Scientist: How does an antibody grip a loop-rich site that mixes aromatic rings, charged side chains and exposed backbone? The target is adenosylmethionine decarboxylase from the Patescibacteria group.

Target sequence: MKNTWGKPRTKNFVLIRGKHLIIDAYGIKEKKLKNQRAIKKLLGGLPKKFKMRTLRQPAVAKVVSDKYYDWGISGFVMLYESHISLHTWPNEGYVAMDIYSCKDFNDKEIVKYLKKYWSCGKIKVKTILRG

Starting antibody Fv: VH: QVQLVQSGAEVKKPGSSVKVSCKASGGSKFMVKTSWVRQAPGQGLEYLGWILPFHEFPKYNEKFKGRVTITADKSTSTAYMELSSLRSEDTAVYYCARQDLLSESSHPGEYWGQGTMVTVSS VL: DVVMTQSPLSLPVTLGQPASISCRSSQSLVFDPDNTRLYWFQQRPGQSPRRLIYKASNRDSGVPDRFSGSGSGTDFTLKISRVEAEDVGVYYCMQSLDQLQTFGQGTKLEIK

The two are predicted to dock like this:
């Protein structure tokens, strides 16, 4: 059985084990990037919007050190299909997100949702097929 | 060890523009913040804005109402500050400062350029 | 929008005597319990600023131990236990609480 991601290949079959969406968003208000409760709610709710199922409650932690200038929120949610993670940089208005799933999902729809959610000034996206 | 080298002094007429460069040697290229600060003669320090050079994403002090533009060329590790519609009160020394956001013990104002004198006179 | 207010603006000091500079912010600079976003800089005549103190009370590497910072919340102090000739210059406090920074007006330290 061929994998369920995208179209089957003709001659040079490539076994695809998942799709990785890499997102960098900029120009985000500091308040959004340091709100642990809202970020946990985002991680818990995002899978449902894209027909993925959470396996465990999201883990969200504040990262602080007396040796580092910046702090932010790191978050992770485990899915039956893989995971979603994020790291925020409130002082720089920046968030790095990873969405990995072995189940296909609509990249453009997710990016449109996140652009609205973050109210970001700029967003960069890369899609990598894994396998 | 990071070094910041700025472009040379400039004399400008009112209404023109100036573009000051700040070239970095050494240090990280990822998650770096380059800030611009100016100092009018006999006056204090005034913050203009910053850029994340790798990401080419700037943030500005709104006091300058779009007269300042901060850019970067990551292939040359150089940040730029351009101030347009120059007035005599823009006469100042312009400094760049740099912070490596991922380095331990790195805080704002870790490294400074030598300063660039910009004189606006008729 | 954080306003930083320094006093005094001019500080003549006798060589070998202590000096004290006050800085007050219009809002708390506590980012979290271990991270107060207040910084002190020294600018010697004709030179670029040099950071002395980070996070209100931490001395940068290479800064003489006669310099110390204290305070929390909105009220901060830079102290020099014994002023030396090389300490002549202007001292600035700076806040870095949000995405943009602001400086105090500066305190000019001179030897009497």
């Amino acid at each position: 059985m061929k994998n369920t991601w995208g179209k089957p290949r003709t001659k040079n079959f490539v076994l695809i084990r998942g799709k990785h969406l890499i997102i960098d968003a900029y120009g985000i208000k500091e308040k959004k990037l340091k709100n642990q409760r809202a970020i946990k709610k985002l991680l818990g709710g995002l899978p449902k919007k894209f027909k993925m199922r959470t396996l465990r409650q999201p883990a969200v932690a504040k990262v602080v050190s007396d040796k580092y200038y910046d702090w932010g929120i790191s978050g992770f949610v485990m899915l039956y299909e893989s995971h979603i993670s994020l790291h925020t940089w409130p002082n720089e208005g920046y968030v790095a997100m990873d969405i990995y799933s072995c189940k296909d999902f609509n990249d453009k729809e997710i990016v449109k949702y996140l652009k609205k959610y973050w109210s970001c000034g700029k967003i960069k996206v890369k899609t990598i097929l894994r396998g | 060890q990071v070094q910041l080298v700025q472009s040379g002094a400039e004399v400008k007429k009112p209404g023109s523009s100036v573009k000051v460069s700040c070239k970095a040697s050494g240090g990280s290229k990822f998650m770096v913040k380059t800030s611009w600060v100016r100092q009018a003669p006999g006056q204090g320090l005034e913050y203009l804005g910053w850029i994340l050079p790798f990401h080419e994403f700037p943030k500005y002090n709104e006091k300058f109402k779009g007269r300042v533009t901060i850019t970067a060329d990551k292939s040359t590790s150089t940040a730029y500050m351009e101030l347009s519609s120059l007035r005599s009160e823009d006469t100042a020394v312009y400094y760049c400062a740099r912070q490596d956001l991922l380095s331990e013990s790195s805080h704002p104002g870790e490294y400074w350029g030598q300063g660039t004198m910009v004189t606006v006179s008729s | 929008d954080v306003v930083m207010t320094q006093s005094p603006l001019s500080l003549p000091v006798t060589l070998g005597q202590p000096a004290s500079i006050s800085c007050r912010s219009s809002q708390s600079l506590v980012f979290d319990p271990d991270n107060t976003r207040l910084y002190w800089f020294q600018q010697r005549p004709g030179q670029s600023p040099r950071r002395l103190i980070y996070k209100a009370s931490n001395r940068d590497s290479g800064v003489p131990d006669r310099f110390s910072g204290s305070g929390s919340g909105t009220d901060f102090t830079l102290k020099i236990s014994r002023v030396e000739a090389e300490d002549v210059g202007v001292y600035y406090c700076m806040q870095s609480l949000d995405q943009l920074q602001t400086f105090g007006q500066g305190t000019k330290l001179e030897i009497k």

Colleague: It needs nonpolar surfaces for the rings and well-placed partners for the polar groups. Every verdict on binding here, like every structure, comes from prediction rather than measurement. Numbering is sequential along each chain; antibody residues are marked heavy or light, and all others are the target's.

Scientist: What does heavy S106G with light L97Y+D98T do?

Colleague: Heavy Ser106 grazes Lys67 and Tyr69, while both light residues graze Glu30 and Asn91. The mutant ranks far worse, so the start remains the incumbent. No reliable complex emerges, and such faint contacts don't explain the drop.

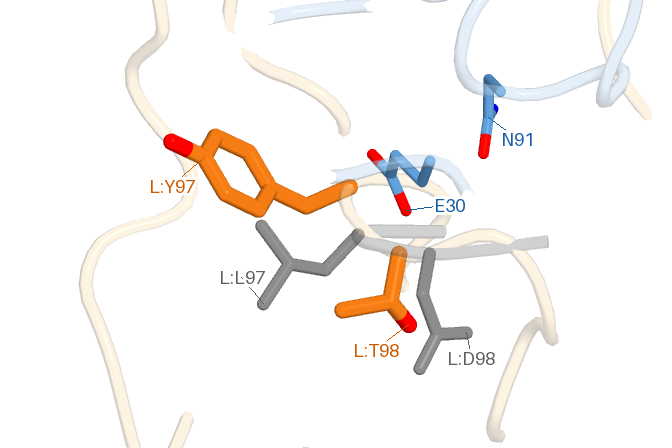
Light L97Y+D98T beside target Glu30 and Asn91, with old side chains gray, new ones orange and target residues blue. Throughout, dashed lines are the polar contacts of just the one model drawn; the text goes by what most predictions agree on, which may be fewer bonds.

Scientist: And heavy L52Y with light D32G?

Colleague: Heavy Leu52 rests against Glu92; light Asp32 skims Lys62, Val64 and Trp71. The pair is predicted to be strongly deleterious, and its placement is uncertain. Tyrosine may crowd Glu92, or glycine may loosen CDR-L1.

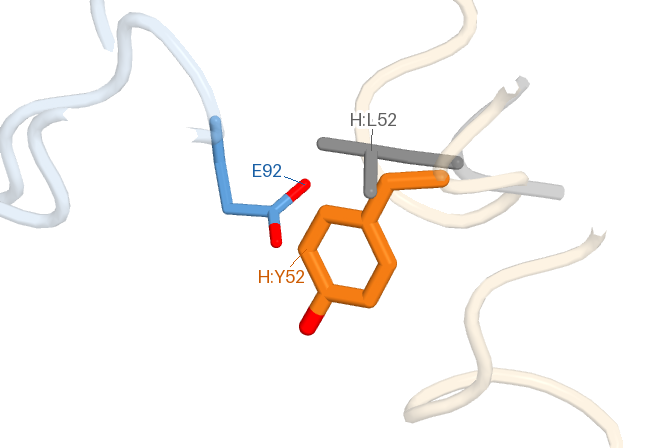
Heavy L52Y beside target Glu92.

Scientist: What about heavy K33L+Q99Y+S103F?

Colleague: Heavy Lys33 forms a salt bridge with Glu92, heavy Gln99 lies against Tyr69, and heavy Ser103 brushes Tyr68. This mutant is far less likely to bind, by the model. Its contacts are unresolved, but leucine cannot balance Glu92's charge, a plausible part of the cost.

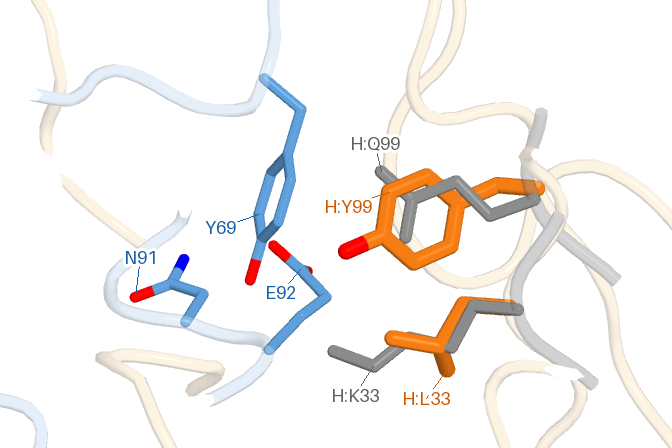
Heavy K33L+Q99Y overlaid on the incumbent's pose, with target Tyr69, Asn91 and Glu92.

Scientist: How does heavy K29D+S106G with light L97S fare?

Colleague: Heavy Lys29 has no lasting contact; heavy Ser106 grazes Lys67 and Tyr69, and light Leu97 grazes Glu30 and Asn91. The combination ranks better and becomes the incumbent. The new residues still touch little or nothing. Elsewhere, heavy Leu101 and Leu102 reach Trp71 and light Asn35 hydrogen-bonds to Asp70, while heavy Gln99 and light Arg37 lose their hold on Tyr69. The loops probably resettle, though no single swap can take the credit.

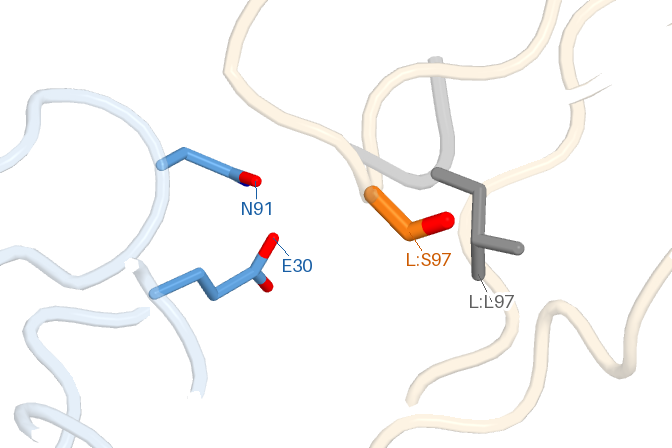
Light L97S beside target Glu30 and Asn91.

Scientist: On that background, what about heavy H107Y with light N35T+D98N?

Colleague: Heavy His107 hydrogen-bonds to the Lys67 backbone and leans on Tyr69. Light Asn35 bonds to Asp70, and light Asp98's backbone to Glu30. The change is computed to be highly unfavorable, with no dependable structure. A larger ring and a shorter polar side chain may misalign those hydrogen bonds.

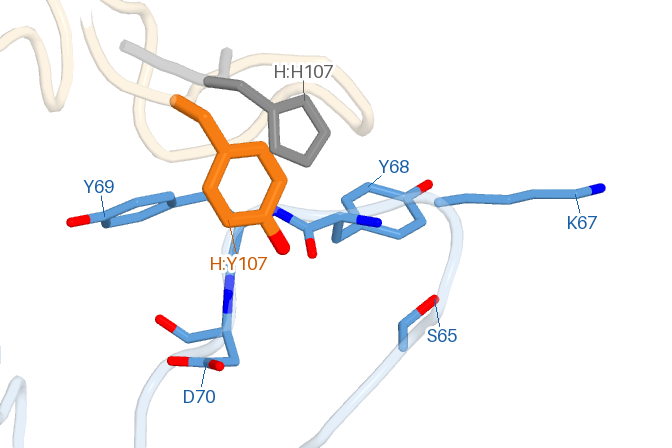
Heavy H107Y overlaid on the incumbent's pose, with target Lys67, Tyr68 and Tyr69.

Scientist: And heavy H55V+L101R with light Q99W?

Colleague: Heavy His55 meets Tyr26 and Tyr94; heavy Leu101 contacts Tyr69, Glu92 and Trp71. Light Gln99 hydrogen-bonds to the backbone of Ile28 and Pro90. The mutant is far inferior by the score and has no clear docking position. Tryptophan probably cannot reproduce the amide's bonds, and either heavy swap could disturb packing.

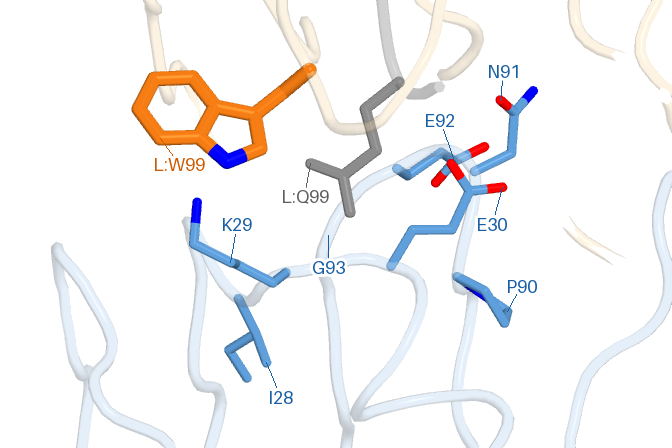
Light Q99W beside target Ile28, Pro90 and Asn91.

Scientist: What happens with light D34K+Q99N?

Colleague: Light Asp34 only skims Asp66, whereas light Gln99 makes those backbone bonds and sits against Asn91 and Gly93. This ranks far worse, its geometry unsettled. Asparagine keeps the amide but may be too short to reach; the charge reversal could also contribute.

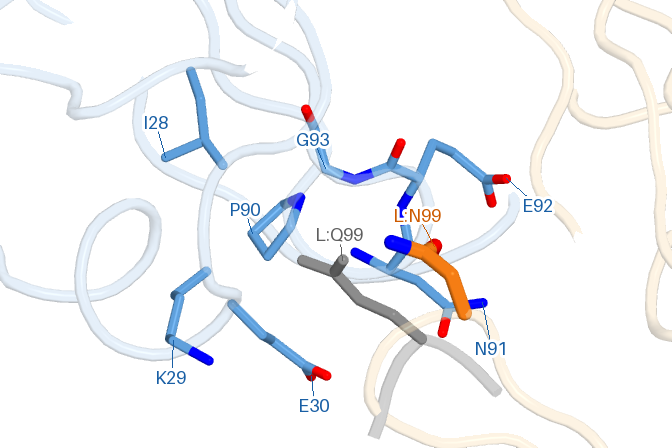
Light Q99N beside target Ile28, Pro90 and Asn91.

Scientist: How about heavy Q99H+H107E with light D32S?

Colleague: Heavy Gln99 now just grazes Tyr69, heavy His107 holds Lys67 and Tyr69, and light Asp32 touches Val64. The swaps are predicted to be severely deleterious. No trustworthy complex results, but glutamate seems a poor substitute for a ring that can both pack and donate a hydrogen bond.

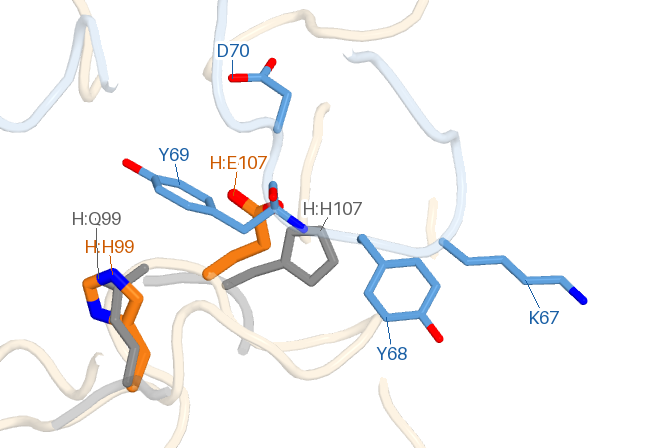
Heavy Q99H+H107E overlaid on the incumbent's pose, with target Lys67 through Asp70.

Scientist: And heavy F57Q+S103I?

Colleague: Heavy Phe57 covers Tyr26, Gly27 and Lys122; heavy Ser103 brushes Tyr68 and Tyr69. By the model, this mutant is much less likely to bind. Heavy Gln57 keeps only Tyr26. Heavy Ile103 gains backbone-to-backbone bonds with Lys67 and Tyr69, but its CDR-H3 neighbors lose contacts with Trp71 and Tyr68. The new bonds apparently cannot repay the lost packing.

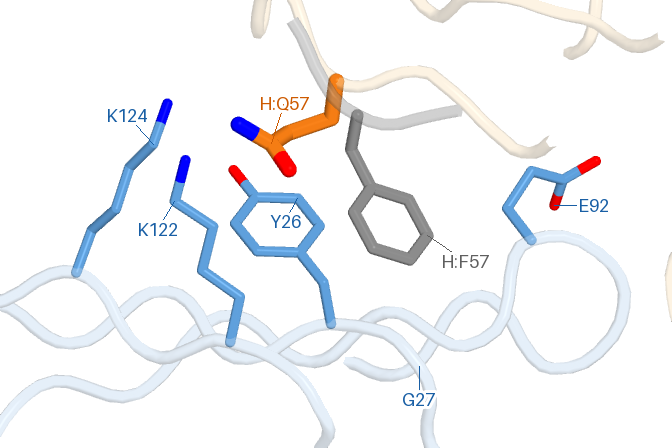
Heavy F57Q beside target Tyr26, Gly27 and Lys122.

Scientist: What of heavy K33R+F57L with light S96R?

Colleague: Heavy Lys33 pairs with Glu92, heavy Phe57 covers the Tyr26 patch, and light Ser96's backbone bonds to Asn91. The set is computed to be very unfavorable. Heavy Arg33 keeps the salt bridge, light Arg96 adds one to Asp70, and both reach Tyr69 and Asn91. Yet heavy Leu57 retains only Tyr26, and CDR-H3 again loses contacts with Trp71 and Tyr68. Packing may matter more here than extra polar contacts.

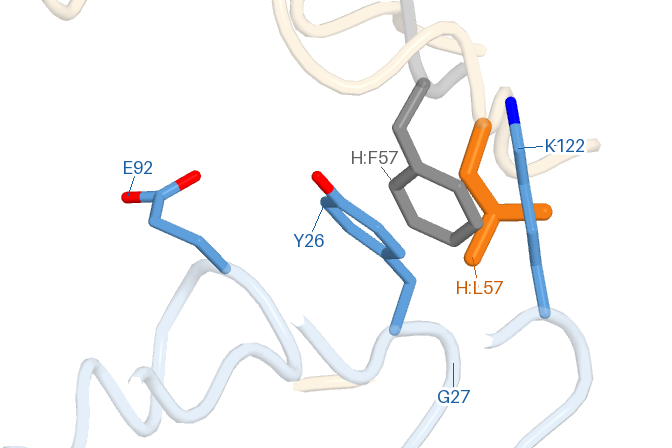
Heavy F57L beside target Tyr26, Gly27 and Lys122.

Scientist: Suppose heavy F57L comes with light D34L+R37L?

Colleague: Heavy Phe57 covers that same patch, light Asp34 skims Asp66, and light Arg37 pairs with Glu30 and touches Asn91. The mutant ranks far worse and cannot be placed reliably. Removing both a ring and a salt bridge is a likely cause.

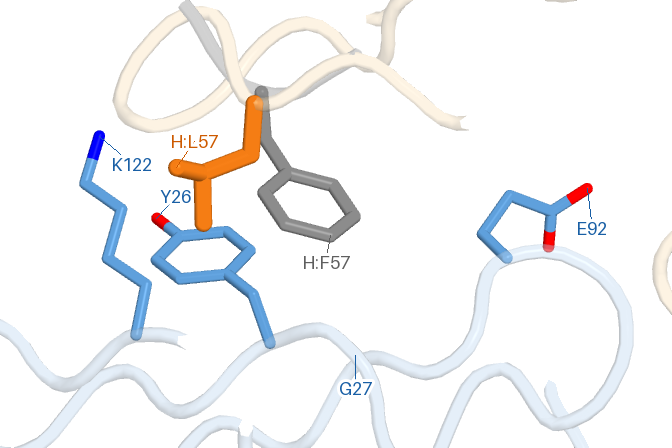
Heavy F57L overlaid on the incumbent's pose, with target Tyr26, Gly27 and Lys122.

Scientist: And heavy F57T with light D34V?

Colleague: These replace the ring against Tyr26 and the acid near Asp66. The result is greatly inferior by the score, without a credible structure. Threonine is probably too small for that patch, although the two swaps aren't separated.

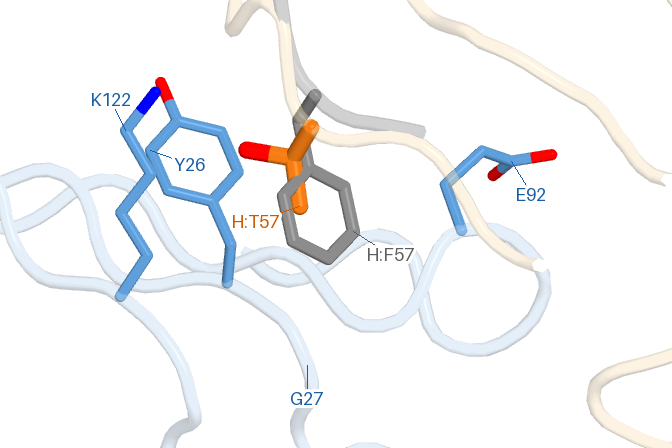
Heavy F57T overlaid on the incumbent's pose, with target Tyr26, Gly27 and Lys122.

Scientist: What does heavy H55Y with light R37K give?

Colleague: Heavy His55 lies against Tyr26 and Tyr94, and light Arg37 pairs with Glu30. The change is predicted to be neutral, so the incumbent stays. Heavy Tyr55 keeps both contacts and hydrogen-bonds to Tyr94. Light Lys37 pairs with Asp70 instead and contacts Tyr69 and Asn91, but approaches the positive Lys34. Heavy-chain contacts with Trp71 also go, so gains and losses seem to cancel.

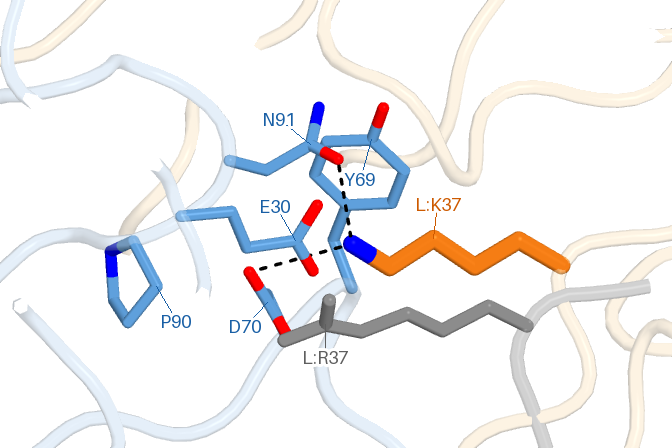
Light R37K beside target Glu30, Tyr69, Asp70 and Asn91.

Scientist: How about light R37H+S96N+Q99V?

Colleague: The original residues hold Glu30, Asn91, and the Ile28 and Pro90 backbone, respectively. This mutant is far less likely to bind, by the model, and its contacts are uncertain. Valine's side chain cannot hydrogen-bond and histidine is mostly uncharged, so polar anchors are probably lost.

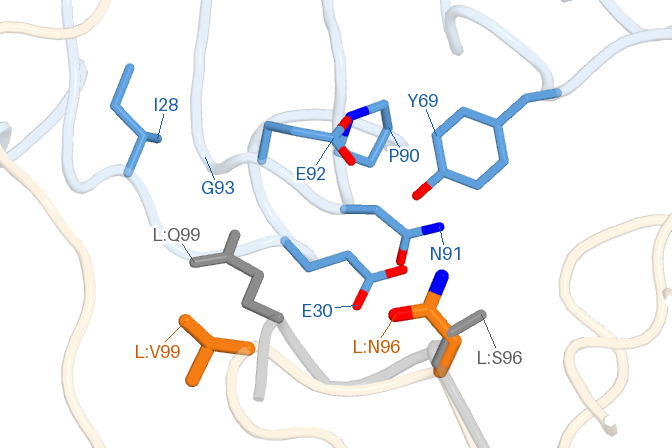
Light S96N+Q99V overlaid on the incumbent's pose, with target Ile28, Tyr69, Pro90 and Asn91.

Scientist: And light D34G+S96Q?

Colleague: Light Asp34 skims Asp66, and light Ser96 bonds to Asn91 through its backbone. The pair is computed to be favorable and becomes the incumbent. Light Gln96 hydrogen-bonds to Tyr69, while light Gly34 grazes Ser65 and Asp66. Light Asp32 gains a salt bridge with Lys62 and light Tyr54 meets Lys67, though heavy Leu102 and light Phe31 lose some packing. Glutamine's reach may help, as may removing an acid near Asp66.

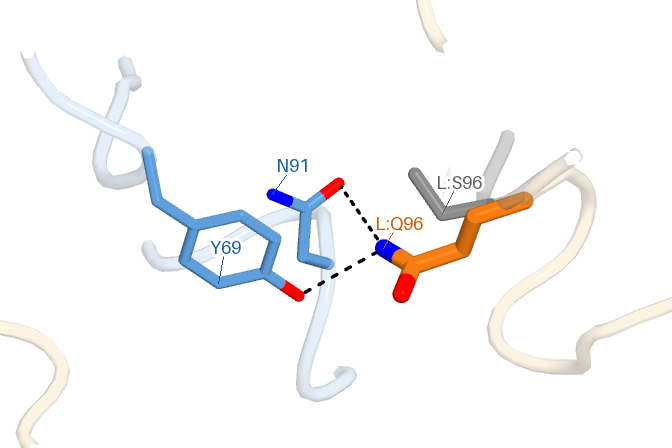
Light S96Q beside target Tyr69 and Asn91.

Scientist: Which design leads overall?

Colleague: That one, which ranks far better than the start and carries heavy K29D+S106G with light D34G+S96Q+L97S.

Its sequence: VH: QVQLVQSGAEVKKPGSSVKVSCKASGGSDFMVKTSWVRQAPGQGLEYLGWILPFHEFPKYNEKFKGRVTITADKSTSTAYMELSSLRSEDTAVYYCARQDLLSESGHPGEYWGQGTMVTVSS VL: DVVMTQSPLSLPVTLGQPASISCRSSQSLVFDPGNTRLYWFQQRPGQSPRRLIYKASNRDSGVPDRFSGSGSGTDFTLKISRVEAEDVGVYYCMQQSDQLQTFGQGTKLEIK

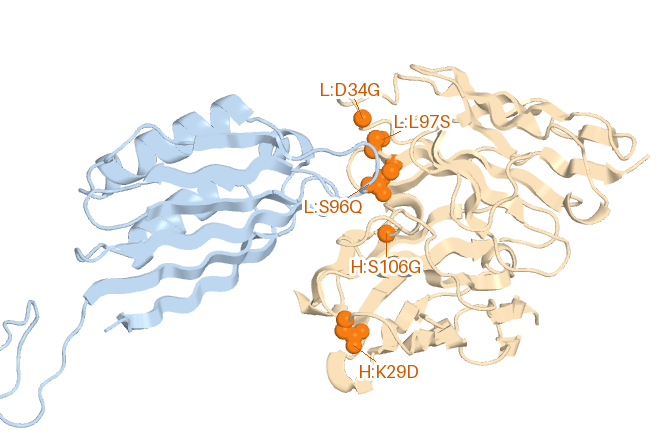
The final complex, with the target pale blue, the antibody pale orange and side chains differing from the start as orange spheres.

Scientist: So what does this target want from a binder?

Colleague: The predictions favor surrounding Glu92 and Tyr69. Heavy Lys33 supplies a positive charge for the first and a hydrogen bond for the second. Heavy Trp50, Leu52 and Leu101 pack around Glu92, while heavy Leu101, His107 and Pro108 enclose Tyr69 and light Gln96 bonds to it.

They also favor rings against Tyr26: phenylalanine at heavy 57, and histidine or tyrosine at heavy 55. Light 99 suits glutamine, which reaches the target's backbone. Light 37 suits a positive side chain for Glu30 or Asp70, and light 32 an acid for Lys62. Small residues fit the margins, at heavy 106 and light 34 and 97.

Since the swaps come in groups, the cautions are inferences. The predictions argue against removing the ring at heavy 57 or the charges at heavy 33 and light 37, replacing light Gln99 or heavy His107, and adding polar contacts at the expense of packing.